# A minibinder for trafficking protein particle complex subunit 6B

The starting design was a 63-residue minibinder with a helix and two strands, modeled against trafficking protein particle complex subunit 6B.

Target sequence: ENGRCTTKLESMGFRVGQGLIERFTKDTARFKDELDIMKFICKDFWTTVFKKQIDNLRTNHQGIYVLQDNKFRLLTQMSAGKQYLEHAPKYLAFTCGLIRGGLSNLGIKSIVTAEVSSMPACKFQVMIQKM

Starting binder sequence: LKLSKAFRRHILYLEYLVEYGEEDFEEVAGFPPPPADDEPSTLIVYDENGNIIWQFINGKEIQ

The binder's helix laid F7, I11, L14, L17 and V18 along a largely hydrophobic target surface that included L9, M12, V16, L20 and F94. Its first strand paired with the target strand running from D55 to T59, while binder L43 reached toward a neighboring target helix.

The structures were computed, so every effect on binding is a prediction, not a measurement. Each variant was made from, and compared with, the best design at that point, called the parent.

## 1. Position 10

The first mutation was H to F at position 10, in the binder's helix. The histidine had hydrogen-bonded to the backbone of target V49 and rested against L74.

The variant was expected to be a weaker binder than the parent and was set aside. The new ring met target V49, F50, L74, M78 and F94, but could not keep the hydrogen bond. Binder S4 also lost its bond to target Y91, and binder F7 its contact with target L74. In this sequence, the added hydrophobic contact apparently did not repay those losses.

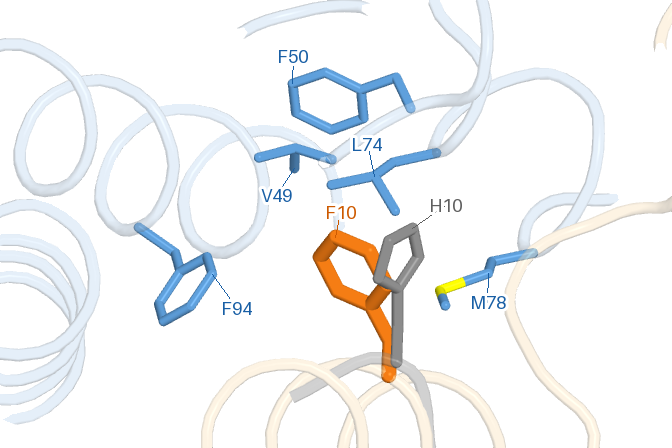
H to F at position 10, with the old side chain in gray, the new one in orange, and target V49, F50, L74, M78 and F94 in blue. The close-ups each come from a single predicted structure, whose polar contacts are dashed; the text follows the consensus of the predictions, so the two can differ.

## 2. Positions 2, 13 and 39

This variant combined K to R at position 2, Y to M at position 13 and E to Q at position 39. The backbone of K2 had hydrogen-bonded to target K90, Y13 had lain against target K51 and hydrogen-bonded to it, and E39 had no lasting partner.

A much weaker binder was expected, and the parent stayed. The variant could not be placed reliably on the target. Losing the tyrosine hydroxyl may have mattered, but no mutation could be singled out.

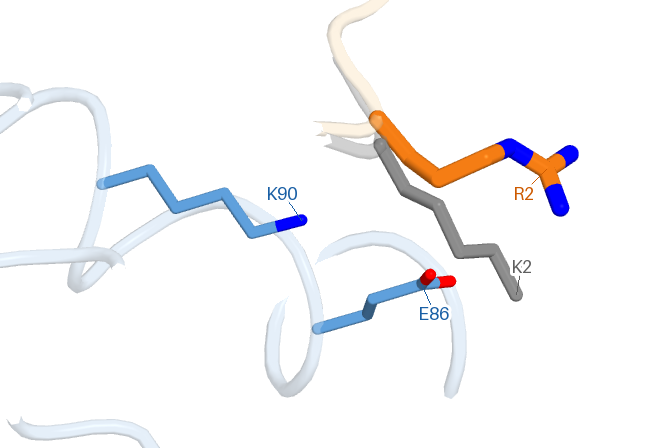
K to R at position 2, with target E86 and K90.

## 3. Positions 15, 21 and 48

The mutations were E to R at position 15, G to A at position 21 and E to N at position 48. Helical E15 had grazed target M12 and V16, and loop residue G21 had grazed target R23. E48 had shared a backbone hydrogen bond with target T59 and leaned on N60.

This variant was expected to be a far weaker binder and was dropped. With no dependable model of the complex, the cause remained unclear.

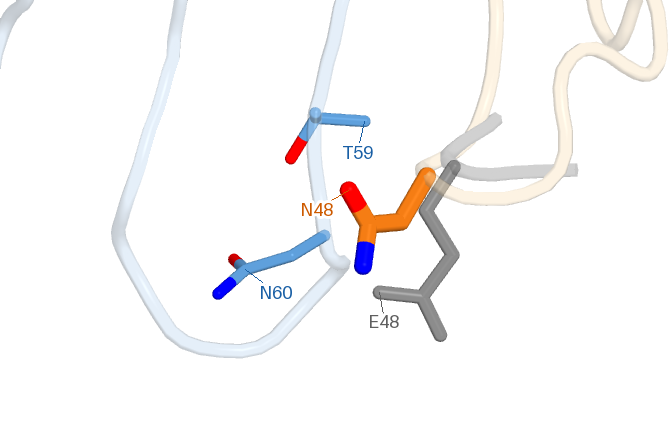
E to N at position 48, beside target T59 and N60.

## 4. Positions 7 and 56

F to L at position 7 came with F to D at position 56. From the helix, F7 had touched target L9, L74, K90, Y91 and F94. On the second strand, F56 had lain against target K43 and Q53.

Predicted binding was about the same, so the parent was retained. The leucine kept only target K90 and Y91, while the aspartate formed a salt bridge with target K43, and binder L14 reached target L98. These gains may have offset the loss of aromatic surface.

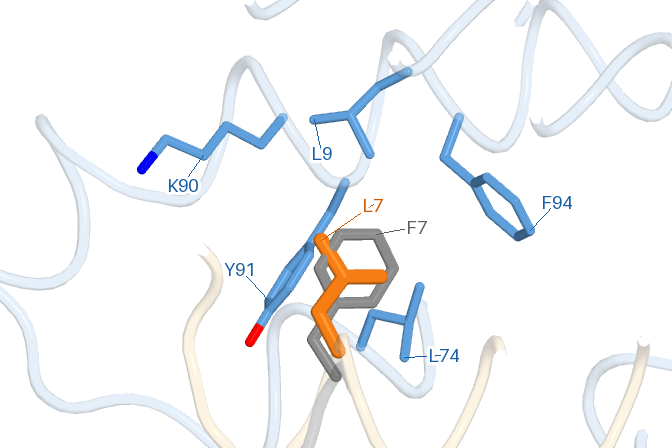
F to L at position 7, among target L9, L74, K90, Y91 and F94.

## 5. Positions 19 and 47

E to L at position 19 and D to L at position 47 replaced two acidic side chains. In the helix, E19 had made only glancing contact with target R23, as had D47, on the first strand, with target T59 and H61.

The result was expected to be a weaker binder and was not kept. Binder L19 remained marginal, while L47 settled against target H61. The leucines perhaps buried too little surface to justify removing negative charge near a region rich in basic residues.

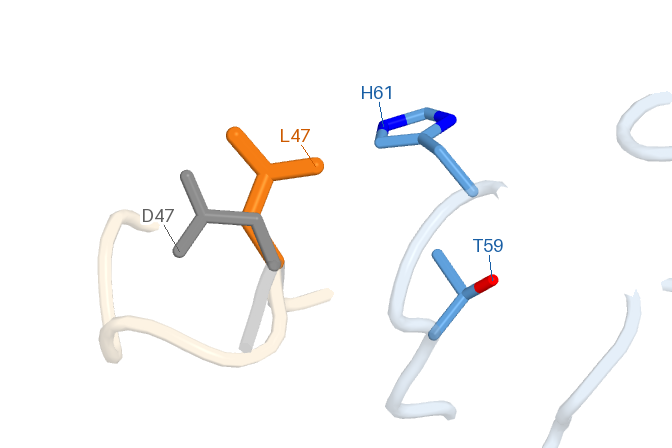
D to L at position 47, with target T59 and H61.

## 6. Positions 14, 17 and 18

Three helix mutations were made together: L to Y at position 14, L to I at position 17 and V to Q at position 18. L14 had contacted target V16, V49 and F94. Between them, L17 and V18 had covered target V16, G19 and L20, and their backbones had hydrogen-bonded to target R23.

Expected to be a weaker binder, the variant was discarded. Its position on the target was uncertain. Larger, more polar residues plausibly suited this nonpolar surface poorly, though the individual effects were not separable.

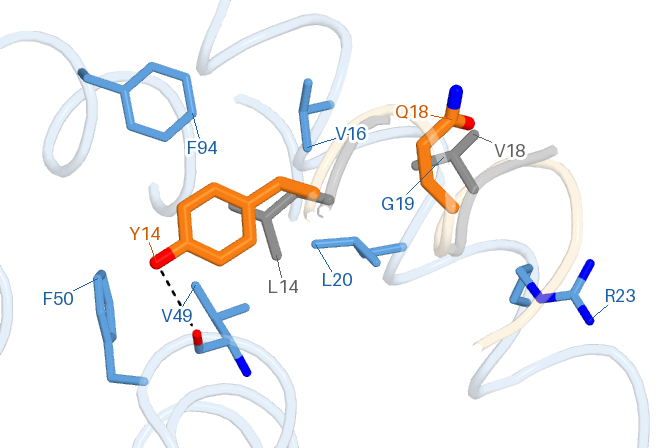
L to Y at position 14 and V to Q at position 18, with target V16, G19, L20, R23, V49, F50 and F94.

## 7. Position 1

L to K at position 1 altered the binder's first residue, which had rested on target C5 and K8.

The variant was expected to be a comparable binder, and the parent remained. The lysine only brushed target C5 and K90, suggesting that the leucine's closer contact had contributed little.

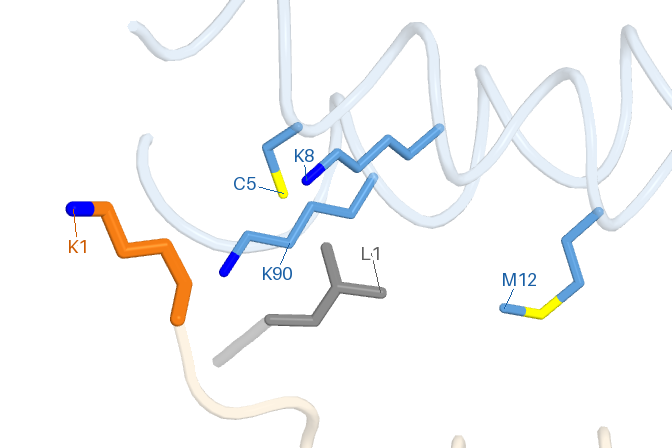
L to K at position 1, near target C5, K8, M12 and K90.

## 8. Position 35

P to M at position 35 changed a loop residue whose backbone had hydrogen-bonded to target R73.

Expected binding was essentially unchanged, and the mutation was not adopted. Methionine kept the same bond, probably because a main-chain interaction placed few demands on the side chain.

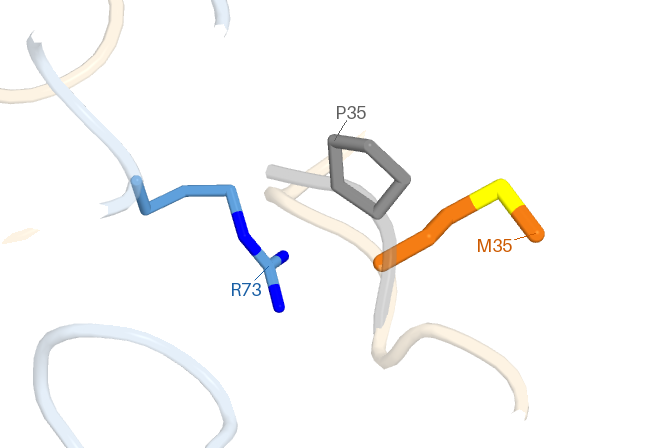
P to M at position 35, with target R73.

## 9. Position 54

W to A at position 54 shortened a second-strand side chain that had lain against target K39 and K43.

The variant was expected to be a stronger binder and became the parent. Alanine scarcely reached target K39, but binder F56 now met that lysine and left target Q53. Binder S41 gained hydrogen bonds with Q53. Removing the bulky indole may have let its neighbors settle more favorably, even though binder V45 lost touch with target K39.

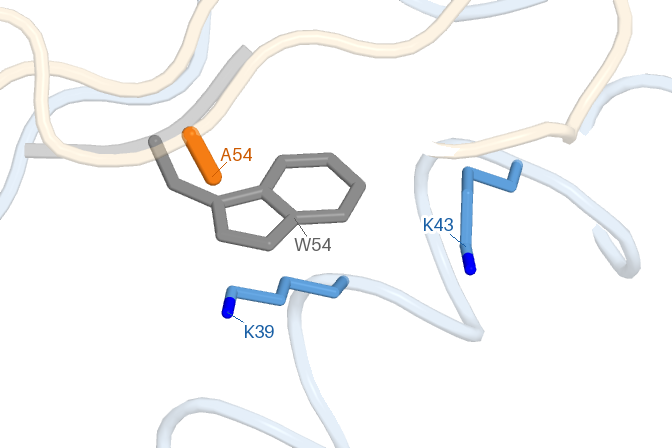
W to A at position 54, beside target K39 and K43.

## 10. Positions 36 and 44

A to V at position 36 was paired with I to H at position 44. Loop residue A36 had skimmed target K51 and R73, while I44 had formed backbone hydrogen bonds with target D55 and L57.

The variant was expected to bind about as well as the parent, which was kept. Valine made closer contact with target K51, and histidine preserved the strand pairing. Position 44 probably tolerated the change because it engaged the target through its backbone.

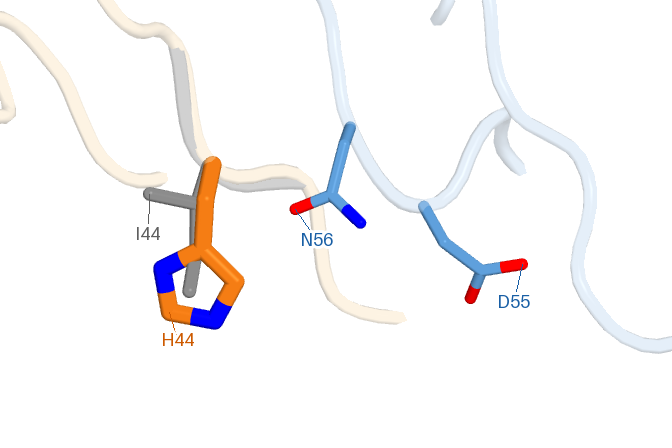
I to H at position 44, with target D55 and N56.

## 11. Position 43

L to V at position 43 trimmed a first-strand residue that had nestled among target C42, K43, I54 and N56.

This single mutation was expected to give a much weaker binder and was rejected. Valine touched only target Q53 and I54, and binder S41 and G59 lost their hydrogen bonds to Q53. A new backbone bond between binder D37 and target K51 evidently did not compensate. Leucine's extra length seemed necessary to reach the target helix and steady the surrounding contacts.

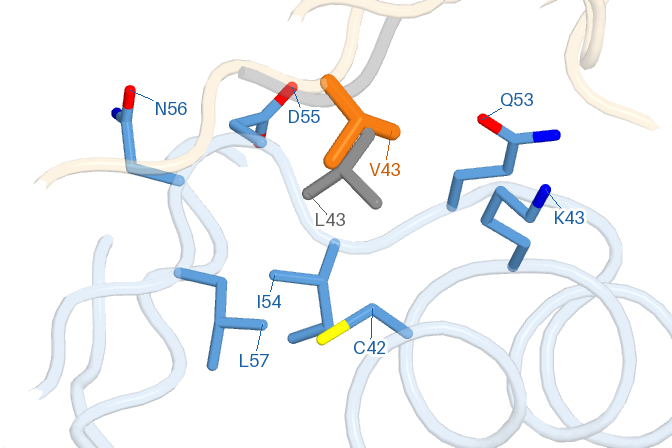
L to V at position 43, with target C42, K43 and Q53 through L57.

## 12. Positions 7 and 56

This variant carried F to H at position 7 and F to H at position 56. F7 had contacted target L9, L74, K90, Y91 and F94, and F56 had rested on target K39 and K43.

A weaker binder was predicted, so both phenylalanines stayed. Binder H7 retained only target K90 and Y91, while H56 hydrogen-bonded to target K43 but left K39. Binder S4 and S41 also lost hydrogen bonds. Leucine at position 7 had shed the same contacts in variant 4 without a net penalty, so histidine's polarity, the absent salt bridge at position 56 or the different parent may have mattered.

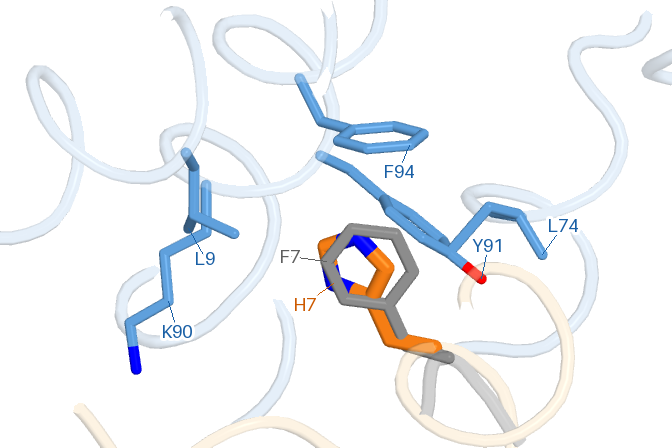
F to H at position 7, among target L9, L74, K90, Y91 and F94.

## 13. Positions 2, 3 and 56

K to R at position 2 and L to H at position 3 accompanied F to H at position 56. In this parent, K2 had formed a salt bridge with target E86 and a backbone hydrogen bond to K90. L3 had touched target L9, and F56 target K39 and K43.

The combination was expected to be a weaker binder and went no further. Arginine found no stable partner, binder H3 lay against target H87, and binder H56 again hydrogen-bonded to target K43. Binder L1 also left target C5. Displacement of the N-terminal segment was a plausible cause, though hydrogen bonds to target Q53 were lost too.

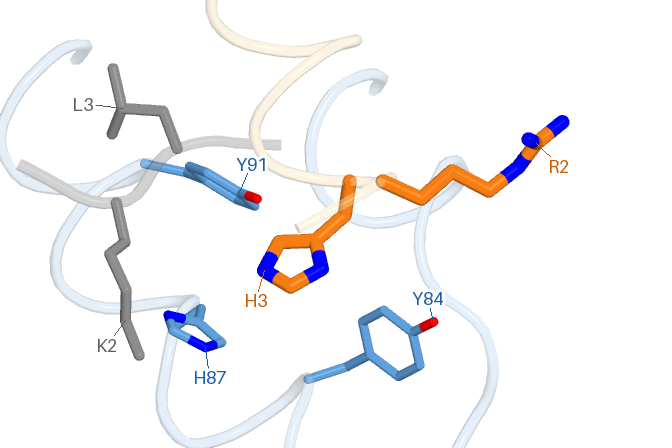
L to H at position 3 and K to R at position 2, with the old binder overlaid on the new pose beside target Y84, H87 and Y91.

## 14. Positions 1 and 17

L to I at position 1 was combined with L to R at position 17. L1 had contacted target C5, K8 and L9. L17 had rested on target L20, with its backbone hydrogen-bonded to R23.

The variant was expected to be a far weaker binder, leaving the parent in place. Isoleucine preserved the terminal contacts. Arginine kept the backbone bond but lost target L20 and brought positive charge close to target K51. That repulsion and the lost hydrophobic contact were the likelier explanation, although neither mutation was tested alone.

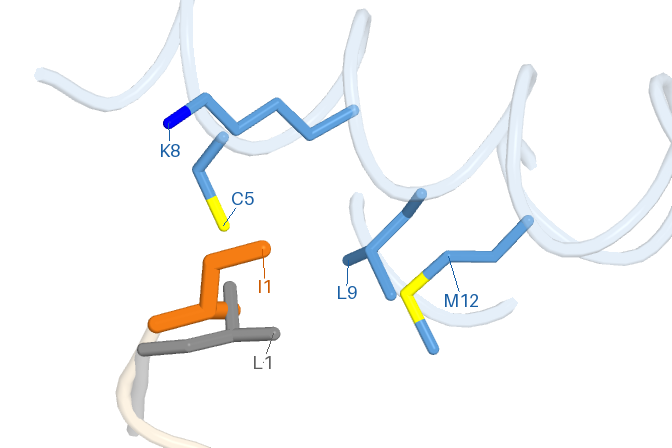
L to I at position 1, with target C5, K8, L9 and M12.

## 15. Positions 10 and 53

H to F at position 10 was tried with I to L at position 53. H10 had hydrogen-bonded to the backbone of target V49 and touched L74. On the second strand, I53 had lightly brushed target L35, T59 and H61.

A stronger binder was expected, and both mutations were carried forward. Binder L53 remained peripheral. Much as in variant 1, F10 met target V49, F50, L74, M78 and F94, and binder L14 reached target L98. The contacts did not clearly explain the opposite outcome, which may have depended on leucine at position 53, the inherited alanine at position 54, or both.

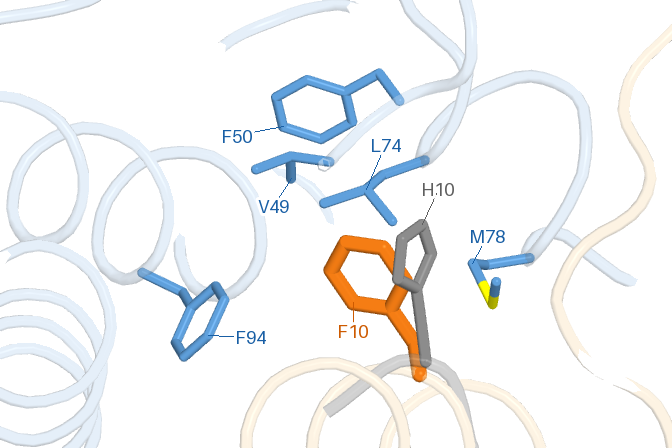
H to F at position 10, among target V49, F50, L74, M78 and F94.

## 16. Positions 37, 55 and 60

The mutations were D to N at position 37, Q to K at position 55 and K to E at position 60. Loop residue D37 had formed a salt bridge with target R73, while the other two had no persistent target contact.

This variant was expected to be a stronger binder and replaced the parent. Asparagine gave up the salt bridge to lie against target K51 and hydrogen-bond to its backbone. Binder Y13 no longer lay against that lysine but kept its hydrogen bond. The amide, a donor as aspartate is not, may have seated the loop better. Binder K55 and E60 stayed clear of the target but could have helped indirectly.

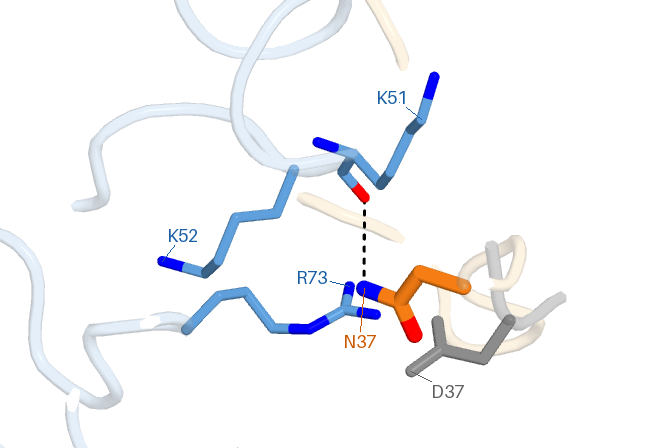
D to N at position 37, with target K51, K52 and R73.

## The final design and what the target wants

Variant 16 was the best overall and was expected to be a much stronger binder than the starting design. It carried F10, N37, L53, A54, K55 and E60.

Final binder sequence: LKLSKAFRRFILYLEYLVEYGEEDFEEVAGFPPPPANDEPSTLIVYDENGNILAKFINGEEIQ

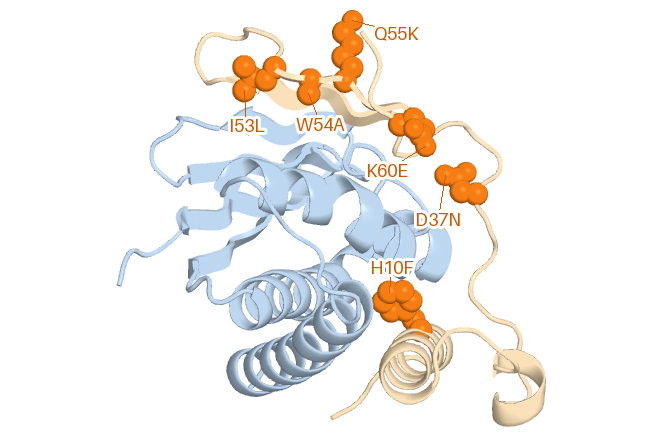
The final complex, with the target in pale blue, the binder in pale orange and side chains that differ from the start as orange spheres.

The predictions favored a hydrophobic helix face, built from binder F7, I11, L14, L17 and V18, together with backbone pairing from positions 44, 46 and 48 to the target strand. Leucine at position 43 was the clearest side-chain requirement, and alanine was preferred to tryptophan at position 54. Phenylalanine at position 10 and asparagine at position 37 were favored only as parts of combinations. Positions 1, 35 and 44 tolerated some change.

The predictions argued against shortening binder L43 and, less directly, against placing positive charge at position 17 near target K51, making the helix face more polar, disturbing positions 2 and 3, or replacing the acids at positions 19 and 47 with leucine.